# Mutating an antibody Fv against a DUF4298 protein

## The starting design

The target was a DUF4298 domain-containing protein from Sphingobacterium. All structures here were computed, and every effect on binding is a prediction rather than a measurement.

Target sequence: MKERIDNIIKMEDHLNKLQELVTEVEKMREKWAGAQIDFQELISYYNSSVWRDDVEAYDQGTIPSDVRCGVLSEDAIYNLIVEQHSLAIQLIKTAANILDN

Starting Fv: VH: EVQLVESGGGLIQPGGSLRLSCVVSGFTVSSSVMSWIRQAPGKGLEWVSVILSSGIISYADSVKGRFTISRDSSQNTLYLQMNSLRAEDTAVYYCARLSRREDAWGQGTLVTVSS VL: DIQMTQSPSPLSASVGDRVTITCQASQDIMNFLNWYQQKPGKAPKLLIHDATILQAGVPSRFSGSGSGTDFTFTISSLQPEDIATYYCQQVLLLPLTFGGGTKVEIK

The predicted pose of the binder on its target:
């Protein structure tokens, strides 16, 4: 009887933790999917002559010093493109592992 | 003046290990996208590994699990640790910066894996 | 992985000829494409980035065009010093794959 009760408690804990995890993953997935329009706008900017012109303006010191210009660094947008792609691949692998059983 | 100088190449037997170094001046390794690229004798360019300025690392499938890219900001140096070397790893190894503004490649260091 | 198919390989042309090299990506890479020149015994040299933009100091006879999956590298009038192998590289998605190269020779 004690062994049965201890196992039920353990399995209930597993269930609760996994239910919470699945909920949080879906919440983040929805936010991420919804952000793709903004992401495409960011990529378009990075690919454009406007970004190059803005970088030149930054280098010449014509942008006010209180304007945050992290988006004008050579690598910030590039890093995000690669990071998103890498994460998407890992999610595909994780999903494949789950379904393979 | 931008300069990348590779070292650590040489002759090694299969199964051996080497560590390549790339000493950089004129820019900061840790704020750059840095790559190792190799070229087997008489062959084309093959990308080996990259470390992004954010710290994300990736490897070609042919070296994954055997090679490790790293950097040391205090020495402004990029490294490639190569373990379990094989004959097909024989190549000139280049250190390079991926850049939309200025290209930078070292002159290469030769690694020969032969028994 | 993104495969980069480069053609022709090799290529022979006369001094003064227009030389055209093509590179095809297996999927859309926008304009994230570099062109390199490699002379024998030397490290590769970046000529063109973002598919169309010449590096400083690169002669104007070199040009690049295209976006998406189909890219073209052109030497408008081949010079003797342009004997080299030319490579494309996609730089959007890991792994950052190179084309197979095009060795340009004088007839």
């Amino acid at each position: 009887m004690k062994e049965r009760i201890d196992n039920i408690i353990k399995m209930e804990d597993h269930l609760n933790k996994l239910q919470e995890l699945v909920t949080e993953v879906e919440k983040m997935r929805e936010k991420w999917a919804g952000a793709q329009i903004d992401f495409q706008e960011l990529i378009s900017y990075y690919n454009s002559s406007v970004w190059r012109d803005d970088v030149e303006a930054y280098d010449q010191g014509t942008i006010p010093s209180d304007v945050r210009c992290g988006v004008l660094s050579e690598d910030a947008i590039y890093n995000l493109i690669v990071e998103q792609h890498s994460l998407a691949i890992q999610l595909i692998k994780t999903a494949a592992n789950i379904l393979d059983n | 003046e931008v300069q990348l100088v590779e070292s650590g190449g040489g002759l090694i037997q299969p199964g051996g290990s080497l560590r390549l170094s790339c000493v950089v001046s004129g820019f900061t390794v840790s704020s750059s996208v840095m790559s190792w690229i190799r070229q087997a004798p008489g062959k084309g360019l093959e990308w080996v590994s990259v470390i992004l300025s954010s710290g994300i690392i990736s490897y070609a499938d042919s070296v994954k699990g055997r090679f490790t890219i790293s950097r040391d900001s205090s020495q402004n140096t990029l490294y490639l640790q190569m373990n379990s070397l094989r004959a097909e790893d024989t190549a000139v190894y280049y250190c390079a910066r991926l850049s939309r503004r200025e290209d930078a490649w070292g002159q290469g260091t030769l690694v020969t894996v032969s028994s | 992985d993104i495969q980069m198919t480069q053609s022709p390989s090799p290529l022979s042309a006369s001094v003064g000829d227009r030389v055209t090299i093509t590179c095809q990506a297996s999927q859309d890479i926008m304009n994230f494409l570099n062109w390199y020149q490699q002379k024998p015994g030397k490290a590769p040299k970046l000529l063109i980035h973002d598919a169309t933009i010449l590096q400083a100091g690169v002669p104007s006879r070199f040009s690049g065009s295209g976006s998406g999956t189909d890219f073209t590298f052109t030497i408008s009038s081949l010079q003797p010093e342009d004997i080299a192998t030319y490579y494309c590289q996609q730089v959007l998605l890991l792994p950052l794959t190179f084309g197979g190269g095009t060795k340009v020779e004088i007839k």

Each chain is numbered sequentially, and antibody residues are marked heavy or light.

The Fv lay across a largely helical surface. Heavy CDR-H2 met target N79, V82 and E83, while CDR-H3 reached target Y46, D59, E74 and Y78. The light chain covered target I43, Y46, N47, R52, Y78, V82 and H85.

## Heavy L98F and S99H, light L93F

The first mutant combined L to F at heavy position 98, S to H at heavy 99 and L to F at light 93, leaving predicted binding about unchanged. Heavy F98 gave up leucine's contact with target Y78 and only grazed D75. Heavy H99 kept the hydrogen bond to target E74, heavy R101 gained a salt bridge there, and light F93 still met target H85. Gains and losses may have cancelled, and the starting design was retained.

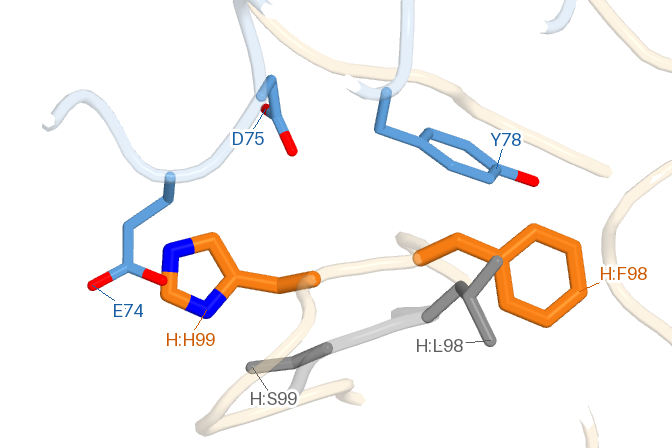
Heavy S99H and L98F beside target E74, D75 and Y78, with old side chains gray, new ones orange and target residues blue. Each close-up shows one of several predicted models, with close polar atoms joined by dashes; the description keeps to bonds found in a majority of the models.

## Light H49Q

H to Q at light position 49 made little difference to predicted binding. This framework histidine had no steady contact, whereas glutamine hydrogen-bonded to target R52. An exposed hydrogen bond competes with water, which may explain why the mutation was not worth keeping.

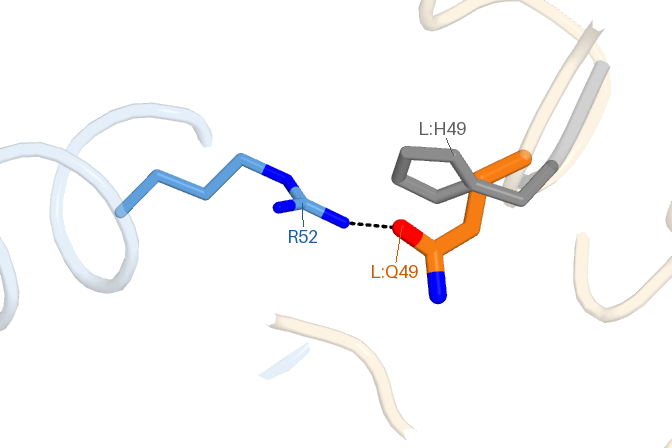
Light H49Q with target R52.

## Light F32M, L92F and L93F

Changing F to M at light position 32 and L to F at light 92 and 93 was predicted to impair binding. Light F32 had rested against target Y46 and N47, L92 had brushed I81 and V82, and L93 had met H85. The mutant could not be placed reliably, and no single mutation could be blamed.

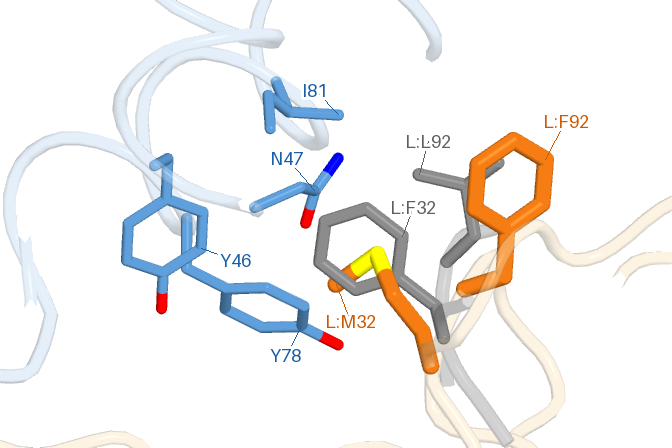
Light F32M and L92F near target Y46, N47, Y78 and I81.

## Heavy R101Y

R to Y at heavy position 101 was predicted to impair binding, leaving the pose uncertain. Arginine had formed a salt bridge with target D59 and lain against E74. Tyrosine lacks the positive charge that probably suited this acidic patch.

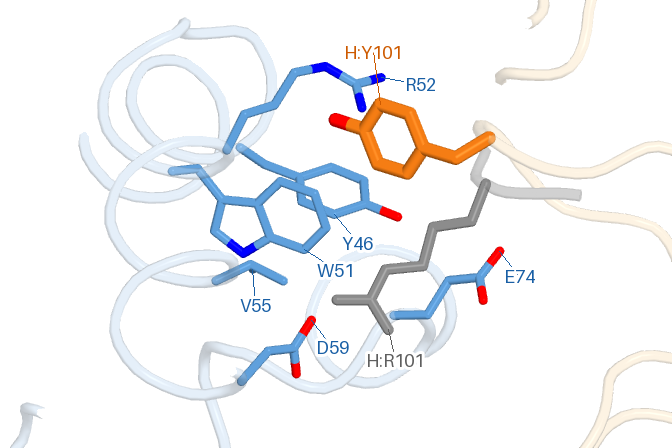
Heavy R101Y, laid onto the earlier pose, with target Y46, W51, R52, V55, D59 and E74.

## Heavy L52R, light D50G and I53M

Predicted binding was impaired by L to R at heavy position 52, together with D to G at light 50 and I to M at light 53. No dependable pose emerged. The mutant put a charge where leucine had touched hydrophobic target V82, and altered both an acid and a hydrophobic neighbor of target R52. Any of these could have mattered.

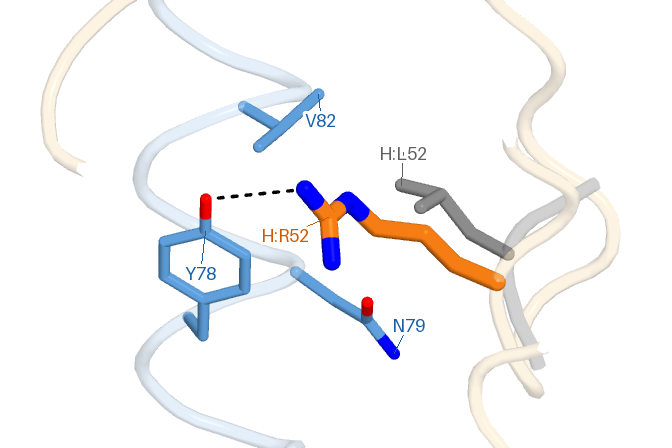
Heavy L52R near target Y78, N79 and V82.

## Heavy S53T and R100I, light F32Y

S to T at heavy position 53, R to I at heavy 100 and F to Y at light 32 were together predicted to impair binding, with no trustworthy placement. Heavy S53 had hydrogen-bonded to target N79, and both heavy R100 and light F32 had leaned on target Y46. Isoleucine could not reproduce arginine's hydrogen bond to the Y46 backbone, but its share of the loss was unknown.

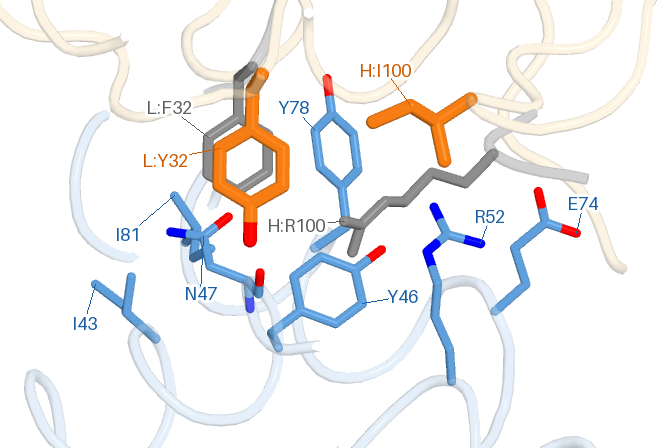
Heavy R100I and light F32Y, laid onto the earlier pose, with target residues including Y46, N47, R52 and E74.

## Heavy S53T

On its own, S to T at heavy position 53 was also predicted to impair binding, again leaving the pose unresolved. Threonine keeps the hydroxyl that had bonded to target N79, so its extra methyl group may have crowded the site or turned that hydroxyl away.

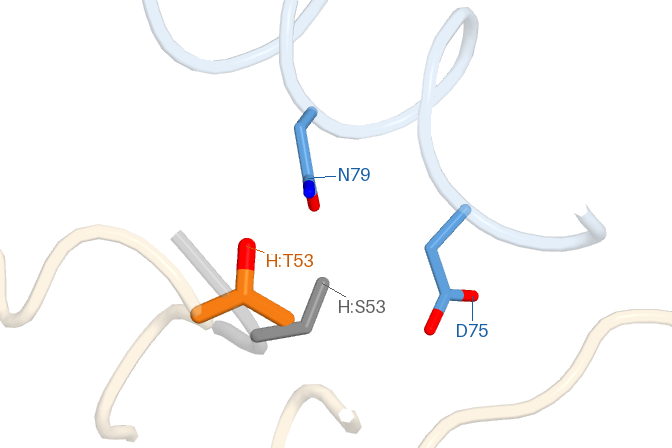
Heavy S53T, laid onto the earlier pose, with target D75 and N79.

## Light L94Y

L to Y at light position 94 was predicted to impair binding. Leucine had made a nonpolar contact with target V82, and the mutant found no convincing pose. Tyrosine was perhaps too bulky for that spot.

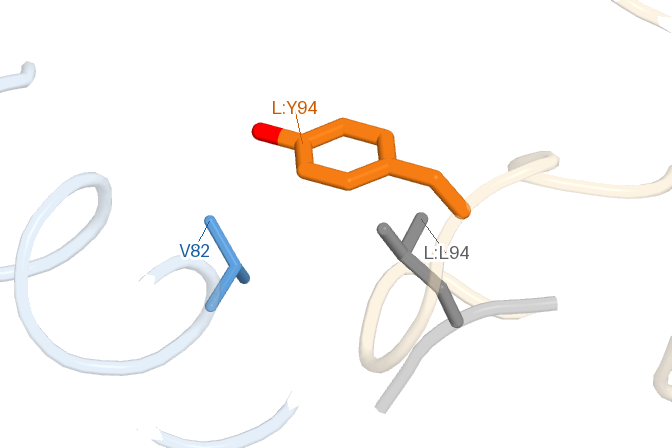
Light L94Y with target V82.

## Light V91Y

Predicted binding held steady after V to Y at light position 91. Both residues hydrogen-bonded to target Y78 through their own backbone, which probably explains the tolerance. Light N31 gained a hydrogen bond to target N47, but the mutation was not adopted.

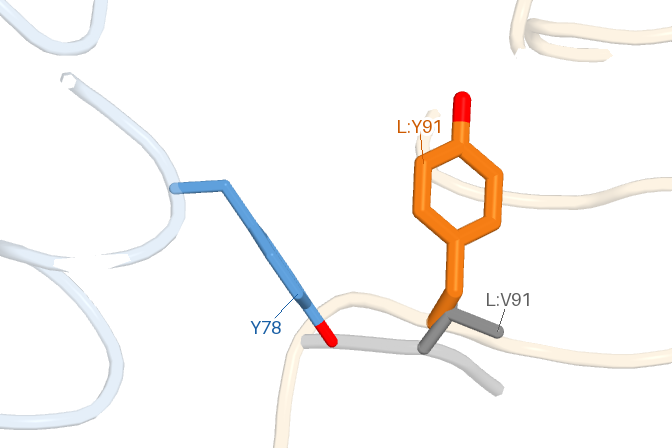
Light V91Y with target Y78.

## Light L92M

L to M at light position 92 was neutral in the prediction. Like leucine, the flexible methionine only skimmed target I81 and V82.

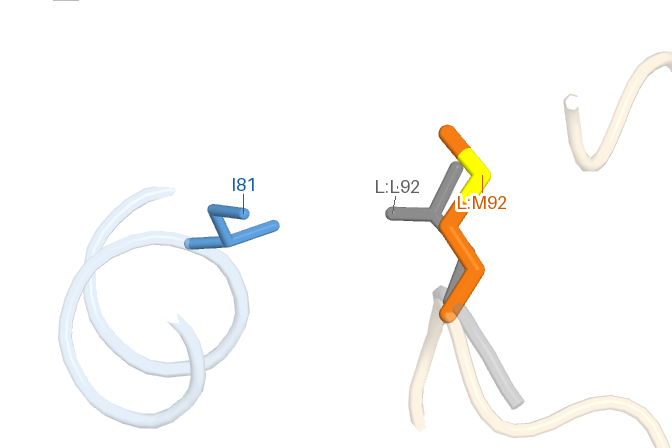
Light L92M with target I81.

## Light L92H

L to H at the same position was predicted to impair binding, and the pose became doubtful. Slight as leucine's contacts with target I81 and V82 had been, the site seemed to prefer a nonpolar chain to a ring, consistent with the earlier mutant containing light F92. The starting design remained the best design so far.

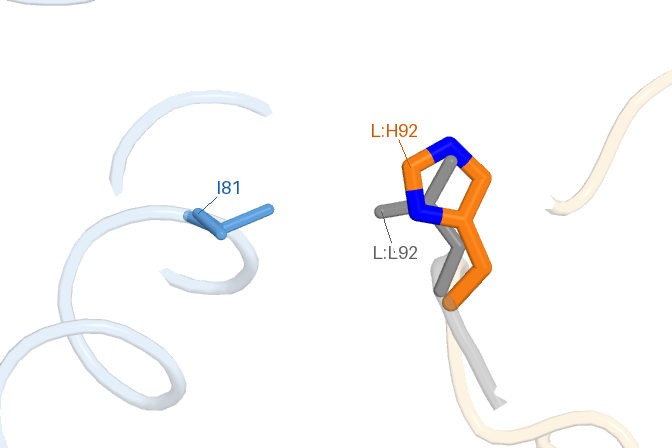
Light L92H with target I81.

## Heavy I56F

I to F at heavy position 56 was predicted to improve binding. Isoleucine had touched target E83, while phenylalanine reached both E83 and S86, about a helical turn farther along. The broader ring probably buried more of the helix face. This mutant became the best design so far.

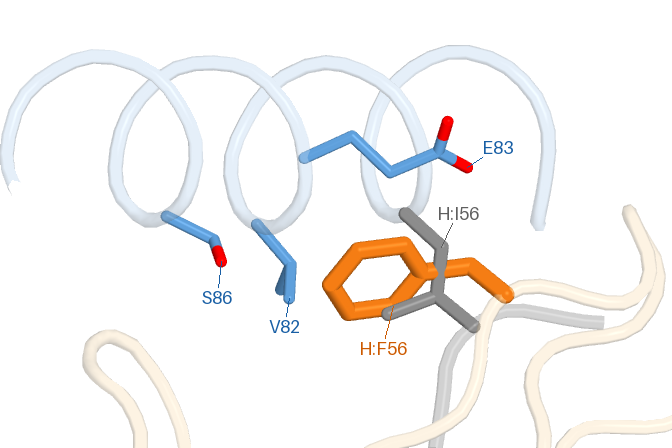
Heavy I56F against target V82, E83 and S86.

## Heavy V33T and S99R, light L94P

Adding V to T at heavy position 33, S to R at heavy 99 and L to P at light 94 was predicted to improve binding. Heavy T33 replaced valine's packing against target D75 and Y78 with a hydrogen bond to D75. Heavy R99 lay against target E74 without serine's hydrogen bond, and compact light P94 still touched target V82. Heavy L52 and L98 lost contact with target E83 and Y78, respectively.

A hydroxyl and a positive charge may suit this acidic loop, and proline may have stiffened CDR-L3, but their effects were not separated. All three mutations were carried forward.

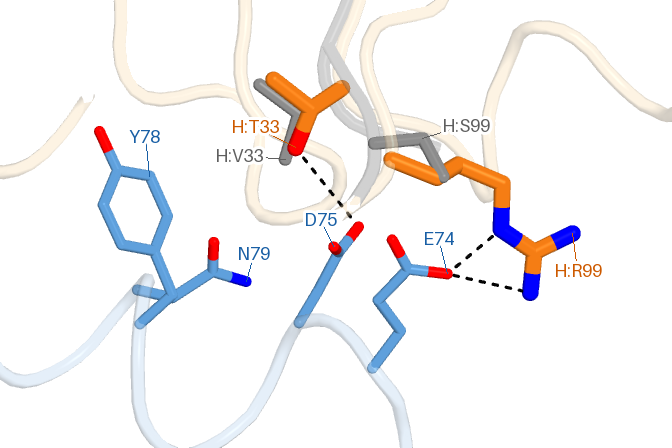
Heavy V33T and S99R near target E74, D75, Y78 and N79.

## Light I53L

I to L at light position 53 scarcely altered predicted binding. Both isomers rested against target R52, and isoleucine was retained.

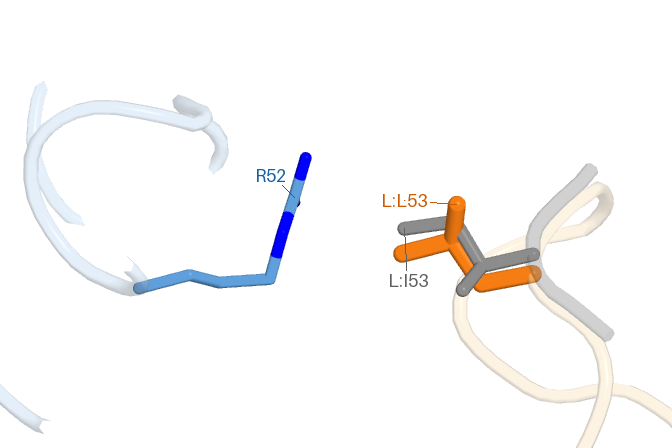
Light I53L with target R52.

## Heavy T33M, S54T and R99H

T to M at heavy position 33, S to T at 54 and R to H at 99 left predicted binding level with the best design so far. Heavy M33 traded the hydrogen bond to target D75 for contact with Y78. Heavy T54 kept its bond to target E83 and added packing against N79 and E83, while heavy H99 touched target E74 and D75. The extra packing may have offset the lost bond. These mutations were dropped.

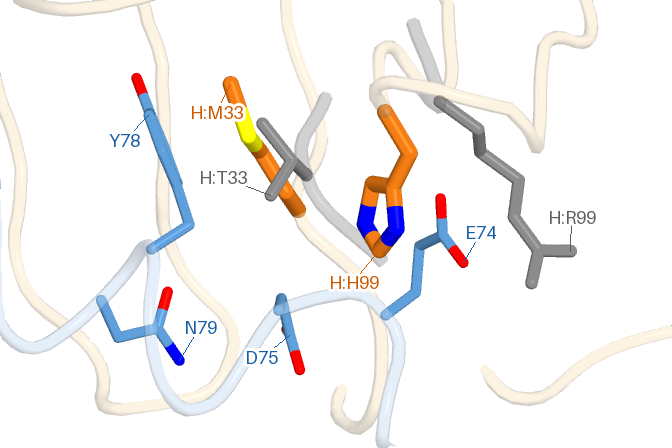
Heavy R99H and T33M near target E74, D75, Y78 and N79.

## Heavy D103M

D to M at heavy position 103 was predicted to improve binding, although neither residue steadily touched the target. Heavy L98 regained target Y78, heavy S53 bonded to the target E74 backbone, and the heavy R100 backbone bonded to target R52. Hydrogen bonds from heavy T33 and S53 to target D75, and from heavy R100 to the target Y46 backbone, disappeared. Removing the charge may have reshaped CDR-H3, though the contacts did not settle the cause. This became the best design so far.

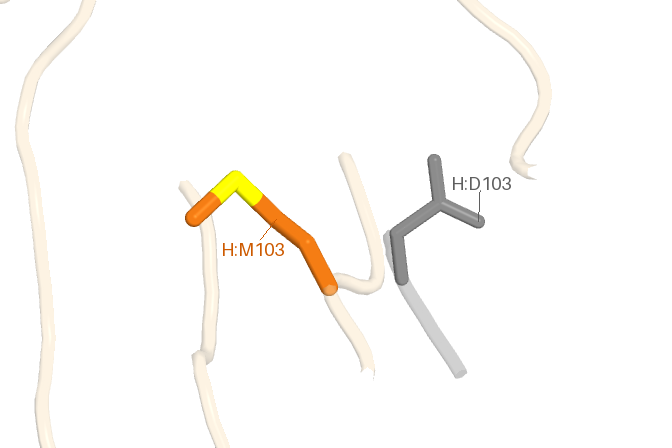
Heavy D103M, with no target residue close enough to be drawn.

## Heavy F56Y

F to Y at heavy position 56 had no appreciable effect on predicted binding. Both rings covered target V82, E83 and S86, and tyrosine added a hydrogen bond to S86. The ring itself apparently supplied the benefit, and phenylalanine stayed.

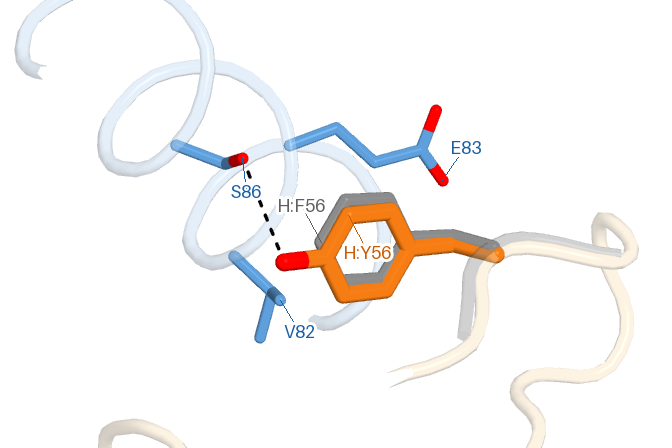
Heavy F56Y against target V82, E83 and S86.

## The resulting design

The best design overall carried heavy V33T, I56F, S99R and D103M with light L94P. It was predicted to bind far better than the starting design, with a confidently modelled interface.

Final Fv: VH: EVQLVESGGGLIQPGGSLRLSCVVSGFTVSSSTMSWIRQAPGKGLEWVSVILSSGFISYADSVKGRFTISRDSSQNTLYLQMNSLRAEDTAVYYCARLRRREMAWGQGTLVTVSS VL: DIQMTQSPSPLSASVGDRVTITCQASQDIMNFLNWYQQKPGKAPKLLIHDATILQAGVPSRFSGSGSGTDFTFTISSLQPEDIATYYCQQVLLPPLTFGGGTKVEIK

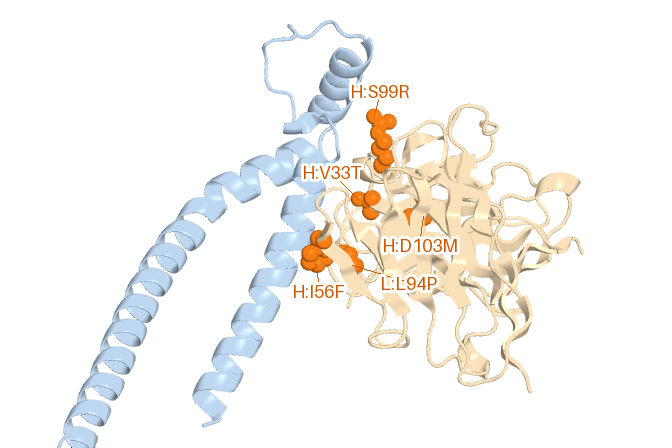
The final complex, with the target pale blue, the Fv pale orange and the mutated side chains as orange spheres.

## What the target wants

Along the target helix from Y78 to S86, the predictions favored an aromatic ring at heavy 56, serine at heavy 53 for target N79, and a hydroxyl at heavy 54 for target E83. Nonpolar residues at heavy 52 and 98 and light 93 and 94 covered target Y78, I81, V82 and H85.

The other side of the site suited complementary charges. In the final model, heavy R100 had taken over the salt bridge to target D59 and touched W51 and V55, while heavy R101 bonded to the target Y46 backbone. Heavy E102 and light D50 paired with target R52, and light M30, N31 and F32 covered target I43, Y46 and N47. Away from direct contact, methionine was favored over aspartate at heavy 103.

The predictions argued against threonine at heavy 53, histidine at light 92, and tyrosine at heavy 101 or light 94. They also gave little reward for simply adding a hydrogen bond.